Client: My target is the flagellar protein FliT from Alcaligenaceae: MLDTPPIVHRYQLIAELSGQMLKLAQANDWDSVISLSRQYCDAVEMLKPLTHLDSGDRAARKTLLTQILDDDARIRNLAAPEMARLGAMLGAMKRHQSVLEAYCNTQPASR

My starting antibody Fv is: VH: EVQLVQSGPELKKPGASVKVSCKASGYTFTKYSINWVRQAPGQGLEWMGWIVTRTGEPTYADDFKGRFVFSLDTSVSTAYLQISSLKAEDTAVYYCERVTRPSNWGQGTLVTVSS VL: DIQVTQSPSSLSASVGDRVTITCITSTDLFNLINWYQQKPGKVPKLLISGTDRLQPGVPSRFSGSGSGTDFTLTISSLQPEDVATYYCLQILRGQDTFGQGTKVEIK

Structure prediction before any mutation:
């Protein structure tokens, strides 16, 4: 199942990773957050060569991307007091957030 | 030492309500989410949902959307589970769990619903 | 609907035996599995988080592994104090789901 999923499936994977990272951050398990962040970043990098979506895929992407960006914002807010330990992870997440926003030309409805 | 101490057993009639408490000590309450888990007599564990203690935001498993409400009082480091319109099938032990490494469990609260 | 199928539902083994318990998930998304132990009359205890991370104080004879949809808990050398029901918990965004449990007994 990990071979060449549809582009929506790749967004589903990223959204699942960001959601699990948020749950772990809310449980104060930062070692696990850091470990998952590497897989999150890898999954985002796999989006860079994909540029084409039909209209149905755009709606699904918008929902998933909204979840991902909300998770990212909440994780970053929780991580701020832990900055010395988490700095590399936070930098990577911010860079990949910018990639996702540029790729989809999408703004979350409200944040 | 980390402890989660739950309220005592409850005997209720169908249609009543119950509120189970889970008082935490030995750690910073708002840093760790609280799970709620149910175990009916002779049965396995059911994940009911969880509550983010920093914000009070609950998440419920699908089967527990409606009559089950999670809440907090952070001034006394306590999580609550309220069940309204009690049914006989709500008879179970209800556990709270601090989700982390290591995890900690309350001792469980038996809620019995019978006519 | 998300389901987790745990097998076997029960097993009986001798002290020193290797015991393997399996969880199969219903989704192919990224899955994390926790493993819980509940001894008779006791509250549950988390043994393994994140598929393969032993909790503090858990004996090294316990291990977890798996990926995709197939996950296992292994007890390399069963001890008398390991008599319990073991549960896997599939962790997903929005909803976690317990397997039905595996009762482990000594012959």
């Amino acid at each position: 199942m990990l071979d060449t999923p549809p582009i929506v499936h790749r967004y589903q994977l990223i959204a699942e990773l960001s959601g699990q990272m948020l749950k772990l951050a809310q449980a104060n398990d930062w070692d696990s957050v850091i470990s998952l962040s590497r897989q999150y970043c890898d999954a985002v990098e796999m989006l860079k060569p994909l540029t084409h979506l039909d209209s149905g895929d755009r709606a699904a992407r918008k929902t998933l991307l909204t979840q991902i960006l909300d998770d990212d914002a909440r994780i970053r807010n929780l991580a701020a007091p832990e900055m010395a330990r988490l700095g590399a992870m936070l930098g990577a997440m911010k860079r990949h957030q910018s990639v996702l926003e540029a790729y989809c030309n999408t703004q979350p409805a409200s944040r | 030492e980390v402890q989660l101490v739950q309220s005592g057993p409850e005997l209720k009639k169908p249609g009543a309500s119950v509120k189970v408490s889970c008082k935490a000590s030995g750690y910073t309450f708002t840093k760790y989410s609280i799970n709620w888990v149910r175990q009916a007599p002779g049965q396995g564990l059911e994940w009911m949902g969880w509550i983010v203690t920093r914000t009070g935001e609950p998440t419920y498993a699908d089967d527990f959307k409606g009559r089950f409400v999670f809440s907090l009082d952070t001034s006394v480091s306590t999580a609550y589970l309220q069940i309204s319109s009690l049914k006989a099938e709500d008879t179970a032990v209800y556990y709270c769990e601090r989700v982390t490494r290591p995890s900690n469990w309350g001792q469980g609260t038996l809620v019995t619903v019978s006519s | 609907d998300i389901q987790v199928t745990q097998s076997p539902s029960s097993l009986s083994a001798s002290v020193g035996d290797r015991v393997t318990i399996t969880c199969i998930t219903s989704t192919d998304l990224f899955n994390l599995i926790n493993w819980y132990q509940q001894k008779p009359g006791k509250v549950p205890k988390l043994l393994i988080s994140g598929t393969d991370r032993l909790q503090p104080g858990v004996p090294s004879r316990f291990s977890g592994s798996g990926s995709g949809t197939d996950f296992t808990l292994t007890i390399s050398s069963l001890q008398p104090e390991d008599v319990a029901t073991y549960y896997c918990l599939q962790i997903l965004r929005g909803q976690d789901t317990f397997g039905q449990g595996t009762k482990v007994e000594i012959k």

Where does it sit?

Consultant: On a mostly helical surface, with heavy-chain loops around target Q26, A27 and loop residue N28, and light-chain loops along target Q12 to K23. Numbering is sequential along each chain. Binder residues are marked heavy or light; unmarked ones are the target's. All structures and binding effects here are computed, not measured. Each trial builds on the baseline, the best design so far.

Client: The first trial combines heavy Y32R, heavy S33D and light R93M. The heavy tyrosine and serine hydrogen-bond to N28 and Q26 respectively, while the light arginine bonds to the A15 and E16 backbone and pairs with D71. Does association become less stable?

Consultant: Yes, far less stable in the prediction, with no reliable pose. Methionine cannot form arginine's salt bridge, but any of the mutations could be responsible.

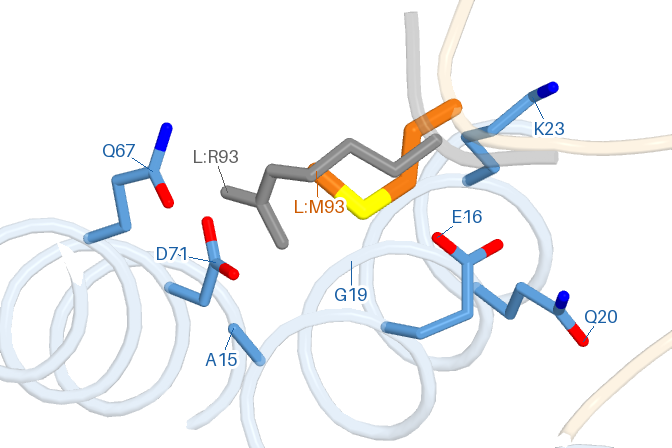
Light R93M on the baseline pose near target A15, E16 and D71, with the old side chain gray, the new one orange and target residues blue. Here and below, any dashes link polar atoms that lie close in one sampled model; a bond that most other predictions lack is treated as absent in the text.

Client: Light F30 rests against L17, Q20, L36 and Q39, and light R53 hydrogen-bonds to S32. Do light F30Y and R53H weaken or strengthen binding?

Consultant: They greatly weaken predicted binding and leave the placement uncertain. The added hydroxyl may not fit, or histidine may be too short to replace arginine.

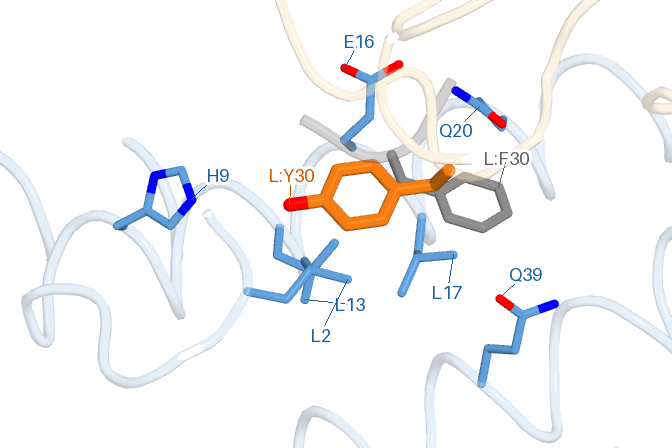
Light F30Y on the baseline pose near target L17, Q20 and Q39.

Client: Take heavy K31Y, heavy R54I and light L92E. The lysine grazes N28 and E82, the arginine lies against L78, and the leucine against E16. Tighter or looser?

Consultant: Much looser, the model predicts, with no dependable pose. A glutamate beside E16 could be repelled, though its effect is not isolated.

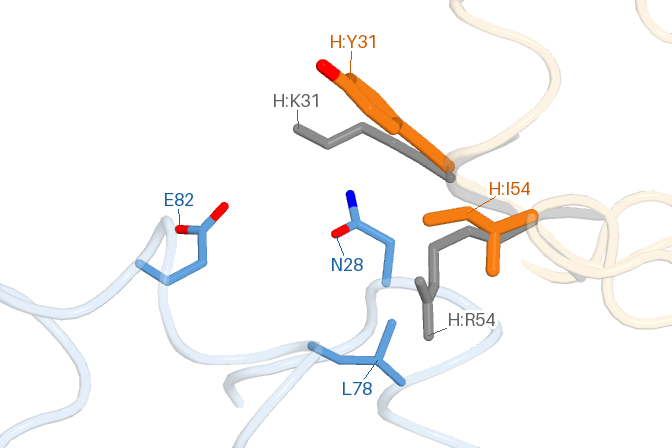
Heavy K31Y and R54I on the baseline pose near target N28, L78 and E82.

Client: Light L29, in CDR-L1, touches Q12. Does light L29H destabilize the complex?

Consultant: Yes, predicted stability falls. Histidine leans on E16 instead, and backbone hydrogen bonds from heavy S33 to Q26 and light R93 to E16 disappear. The polar ring probably seats the binder less well than leucine.

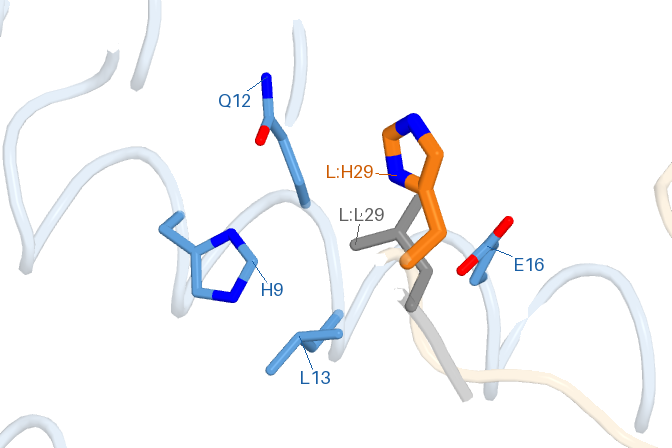
Light L29H near target Q12 and E16.

Client: Heavy V99 sits against A27, which heavy T100 just brushes, and light L92 covers E16. What do heavy V99I, heavy T100L and light L92Y do to binding?

Consultant: They weaken it in the prediction. Isoleucine keeps A27, leucine reaches D29 and tyrosine hydrogen-bonds to E16, but light F30 loses its packing against Q20 and L36. The combined bulk may displace existing contacts.

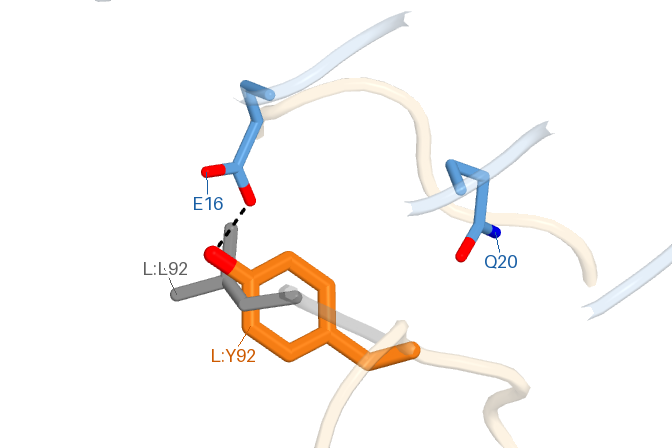
Light L92Y near target E16 and Q20.

Client: In CDR-L3, light R93 pairs with D71 and light D96 with K23. Is the light R93D and D96Y variant tighter or looser?

Consultant: Looser, as modelled. The binder shifts, the new aspartate takes over K23, tyrosine hydrogen-bonds to D29, and heavy Y32 leaves N28. A relocated salt bridge apparently cannot replace the original arrangement.

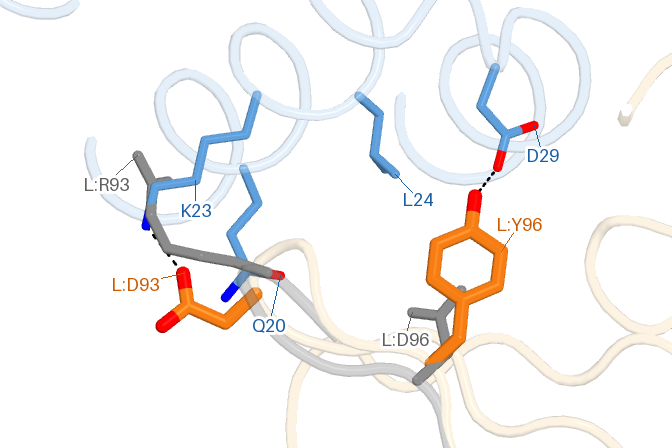
Light R93D and D96Y near target K23 and D29, with the old binder laid onto the new pose.

Client: Consider heavy Y32P, light R53K and light L92F, where the old residues contact N28, S32 and E16 respectively. Is association less stable?

Consultant: Yes, the computed loss is large, and no convincing pose emerges. Proline might distort CDR-H1, but no contacts are available to explain the result.

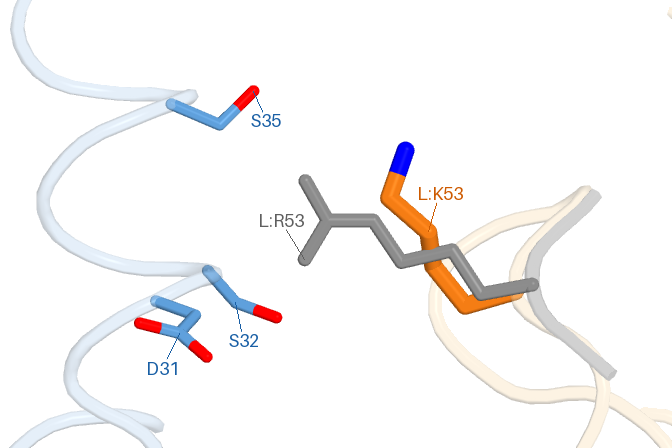
Light R53K on the baseline pose near target D31 and S32.

Client: Heavy R101 skims D29 and S32, light I91 bonds to Q20 through its backbone, and light R93 reaches D71. Do heavy R101N, light I91A and light R93T weaken or strengthen binding?

Consultant: Predicted binding is much weaker, and the pose is unresolved. Removing arginines near target aspartates may cost electrostatic attraction.

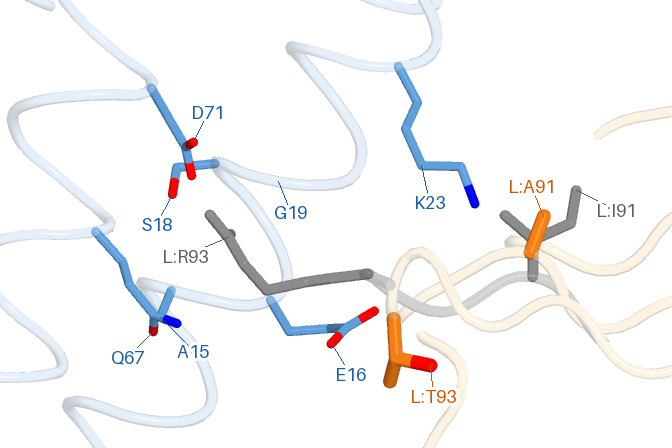
Light R93T and I91A on the baseline pose near target E16, K23 and D71.

Client: And heavy R101I, light L29I and light R93S? The same arginines change, along with the leucine against Q12. Tighter or looser?

Consultant: Far looser by prediction, again without a trustworthy pose. Serine has neither the reach nor the charge for D71, though the other mutations may contribute.

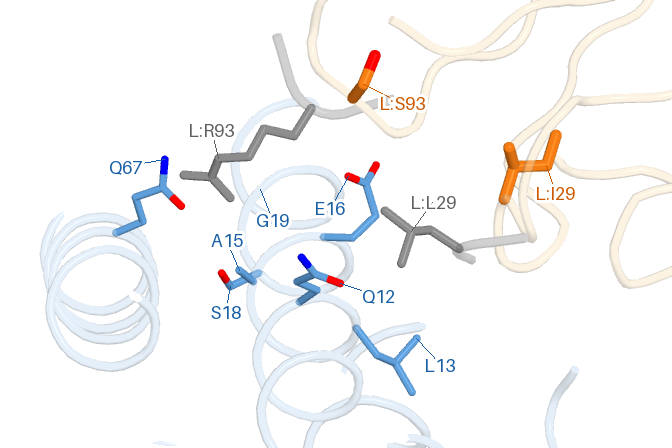
Light R93S and L29I on the baseline pose near target Q12, E16 and Q67.

Client: Light R93Y and D96Y put tyrosines at the positions pairing with D71 and K23. Does that destabilize association?

Consultant: Yes, modelled stability drops, and the placement is doubtful. Neutral rings presumably cannot substitute for those charge pairs.

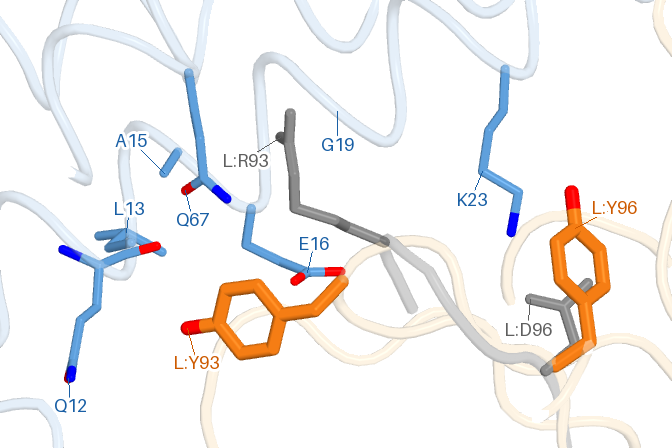
Light R93Y and D96Y on the baseline pose near target E16, G19 and K23.

Client: Light L92 packs against E16 and bonds to K23 through its backbone. Does light L92M alone weaken or strengthen binding?

Consultant: It strengthens predicted binding and joins the baseline. Methionine keeps both contacts, while light L29 gains H9, light R93 packs against A15, and heavy K31 forms a backbone bond with N28. A flexible, unbranched chain may let its neighbours settle closer.

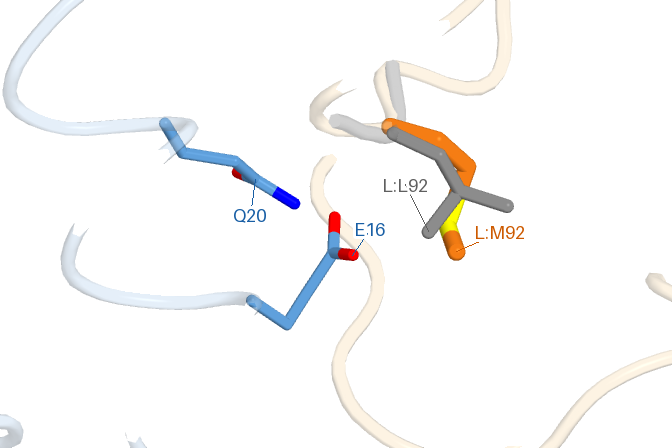
Light L92M near target E16 and Q20.

Client: Now light M92K and Q95E. The methionine lies on E16, and the glutamine has no lasting contact. Tighter or looser?

Consultant: Tighter in the model, so both are carried forward. Lysine retains the backbone bond to K23 but not the E16 packing, and glutamate makes no steady contact. Light G94 gains a backbone bond to K23, and heavy T100 meets D29. A flexible positive chain near E16 plausibly helps, but neither mutation is isolated.

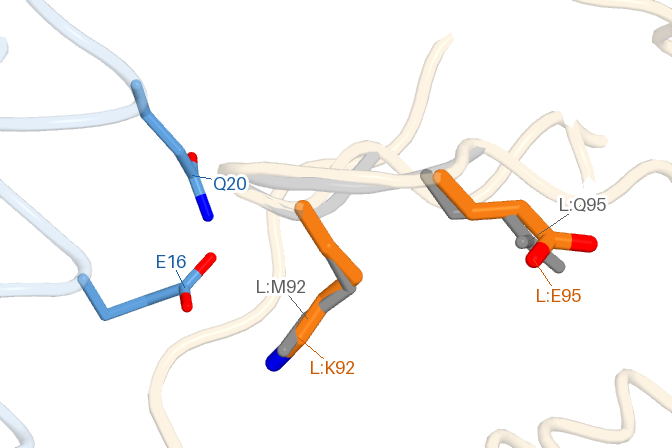
Light M92K and Q95E near target E16 and Q20.

Client: Light I33 has no persistent target contact. Does light I33V make association less stable?

Consultant: No, predicted stability is about the same, and the baseline keeps isoleucine. Valine also stays clear of the target, which probably explains the indifference.

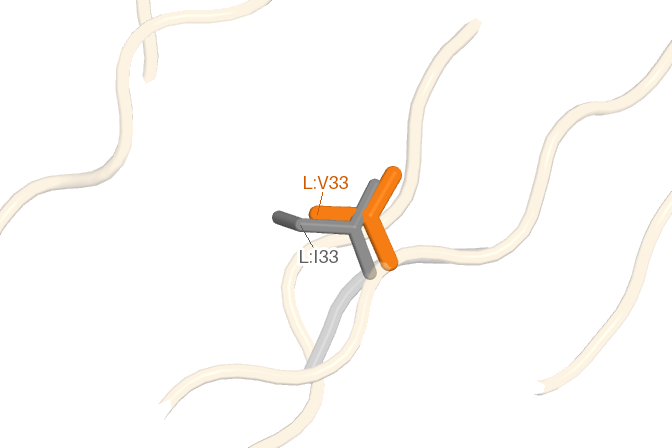
Light I33V, with no target residue close enough to draw.

Client: In this baseline, heavy K31 touches N28 and pairs with E82, while light F30 lies against L17, Q20, L36 and Q39. Do heavy K31W and light F30S weaken or strengthen binding?

Consultant: They weaken computed binding. Tryptophan rests on R85, giving up the salt bridge. Serine keeps L17 and hydrogen-bonds to Q20 but loses L36 and Q39. Either loss could matter.

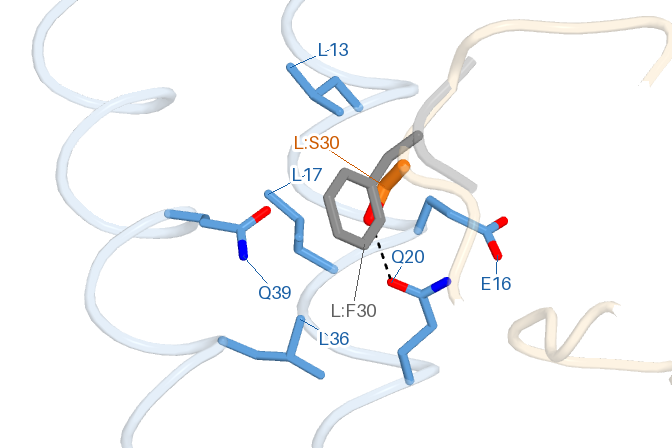
Light F30S near target L17, Q20, L36 and Q39.

Client: Heavy Y32 packs against and hydrogen-bonds to N28, and heavy T100 touches D29. With heavy Y32G and T100N, is the binder tighter or looser?

Consultant: Neither; predicted affinity roughly matches the baseline, which stands. Glycine hardly reaches the target, and heavy S33 loses its bonds to Q26. Asparagine bonds to the A27 and N28 backbone, perhaps compensating.

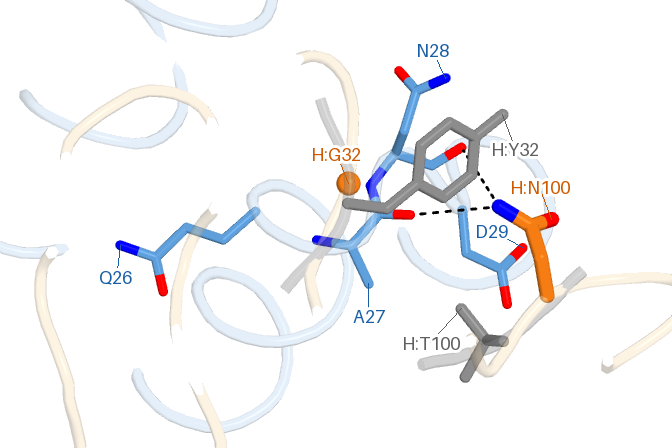
Heavy T100N and Y32G near target Q26, A27, N28 and D29.

Client: Take heavy K31N, heavy V52S and light F30Q. These replace the E82 partner, a valine against Q26, and the ring against L17 and L36. Is association less stable?

Consultant: Yes, it is predicted to be less stable. Asparagine loses E82 and serine loses Q26. Glutamine contacts L13, E16, L17 and Q20, but not L36 or Q39. Its hydrogen bonds seem insufficient to repay the combined losses.

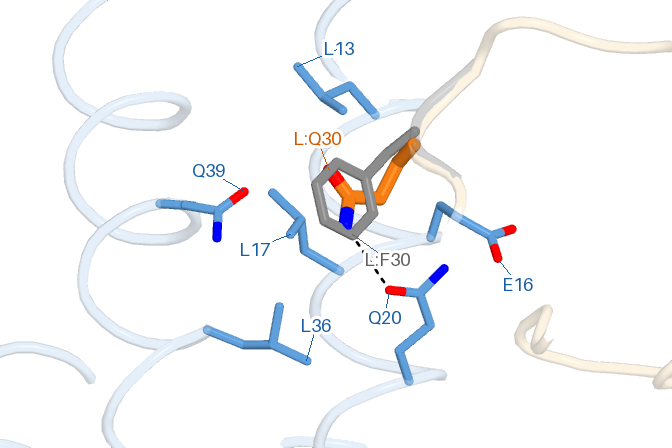
Light F30Q near target L13, E16, L17 and Q20.

Client: Heavy T100 rests on D29, and light D96 pairs with K23. Do heavy T100I and light D96G weaken or strengthen binding?

Consultant: They sharply weaken predicted binding. Isoleucine keeps D29, but glycine abandons K23. The binder shifts, separating heavy E57 from R74 and breaking the heavy S33 bonds to Q26. The missing aspartate is the likelier cause, since the pose also moved or became uncertain whenever tyrosine replaced it.

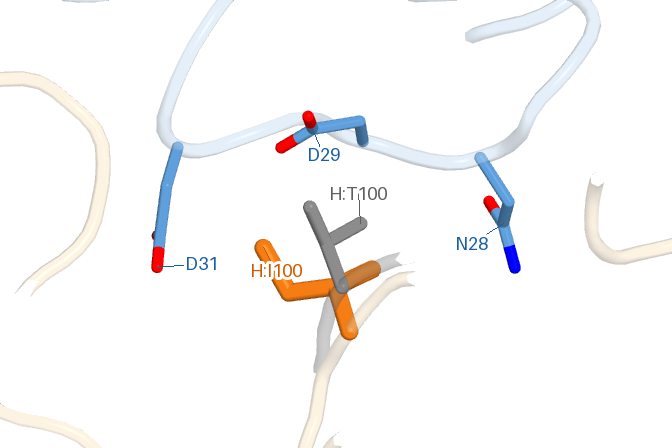
Heavy T100I near target N28, D29 and D31, with the old binder laid onto the new pose.

Client: What about heavy T100Y, heavy P102N and light G94D? Threonine touches D29, proline has no steady contact, and glycine's backbone bonds to K23. Tighter or looser?

Consultant: Tighter by prediction, and all are kept. Tyrosine packs against K23 and L24, asparagine grazes A27 to D29, and aspartate has no lasting contact. Heavy R101 gains a salt bridge with D29. The new packing and charge pair may explain the gain, but the credit cannot be divided.

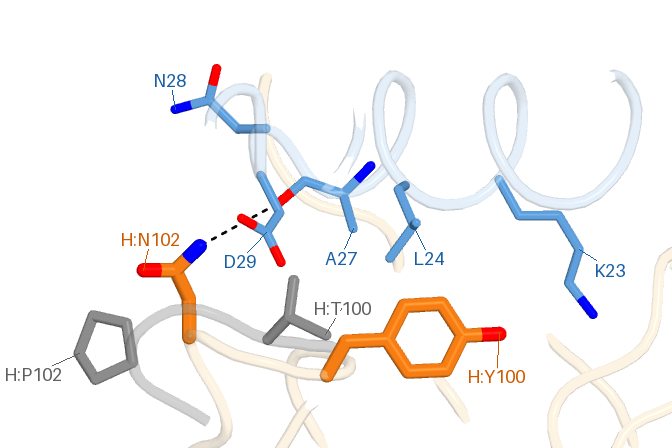
Heavy T100Y and P102N near target K23, L24, A27 and D29.

Client: Which design is best overall?

Consultant: That one, carrying heavy T100Y and P102N with light L92K, G94D and Q95E. It is predicted to bind far better than the start, with a confidently modelled interface: VH: EVQLVQSGPELKKPGASVKVSCKASGYTFTKYSINWVRQAPGQGLEWMGWIVTRTGEPTYADDFKGRFVFSLDTSVSTAYLQISSLKAEDTAVYYCERVYRNSNWGQGTLVTVSS VL: DIQVTQSPSSLSASVGDRVTITCITSTDLFNLINWYQQKPGKVPKLLISGTDRLQPGVPSRFSGSGSGTDFTLTISSLQPEDVATYYCLQIKRDEDTFGQGTKVEIK

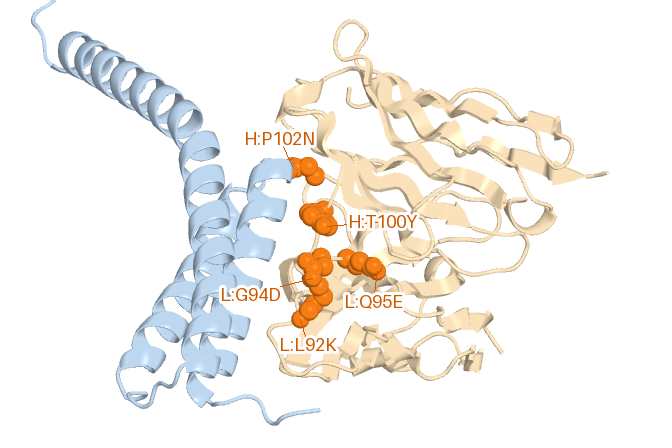
The final complex, target pale blue and binder pale orange, with side chains that differ from the start as orange spheres.

Client: What does this target want from a binder?

Consultant: The predictions favor complementary charges in CDR-L3: light R93 for D71, light D96 for K23, and light K92, which pairs with E16 in the final design. They favor nonpolar packing in CDR-L1, with light L29 against H9, Q12 and L13, and light F30 against L17, Q20 and Q39.

On the heavy chain, the favored design has K31 pairing with target E82, S33 bonding to target Q26, Y100 covering target K23 and L24, and R101 meeting target D29 and D31. Heavy Y32 looks replaceable, at least by glycine alongside heavy T100N.

The predictions argue against histidine at light 29, glutamate or aromatic rings at light 92, and replacing light F30, R93 or D96. Only the histidine warning comes from a lone mutation; the others rest on combinations.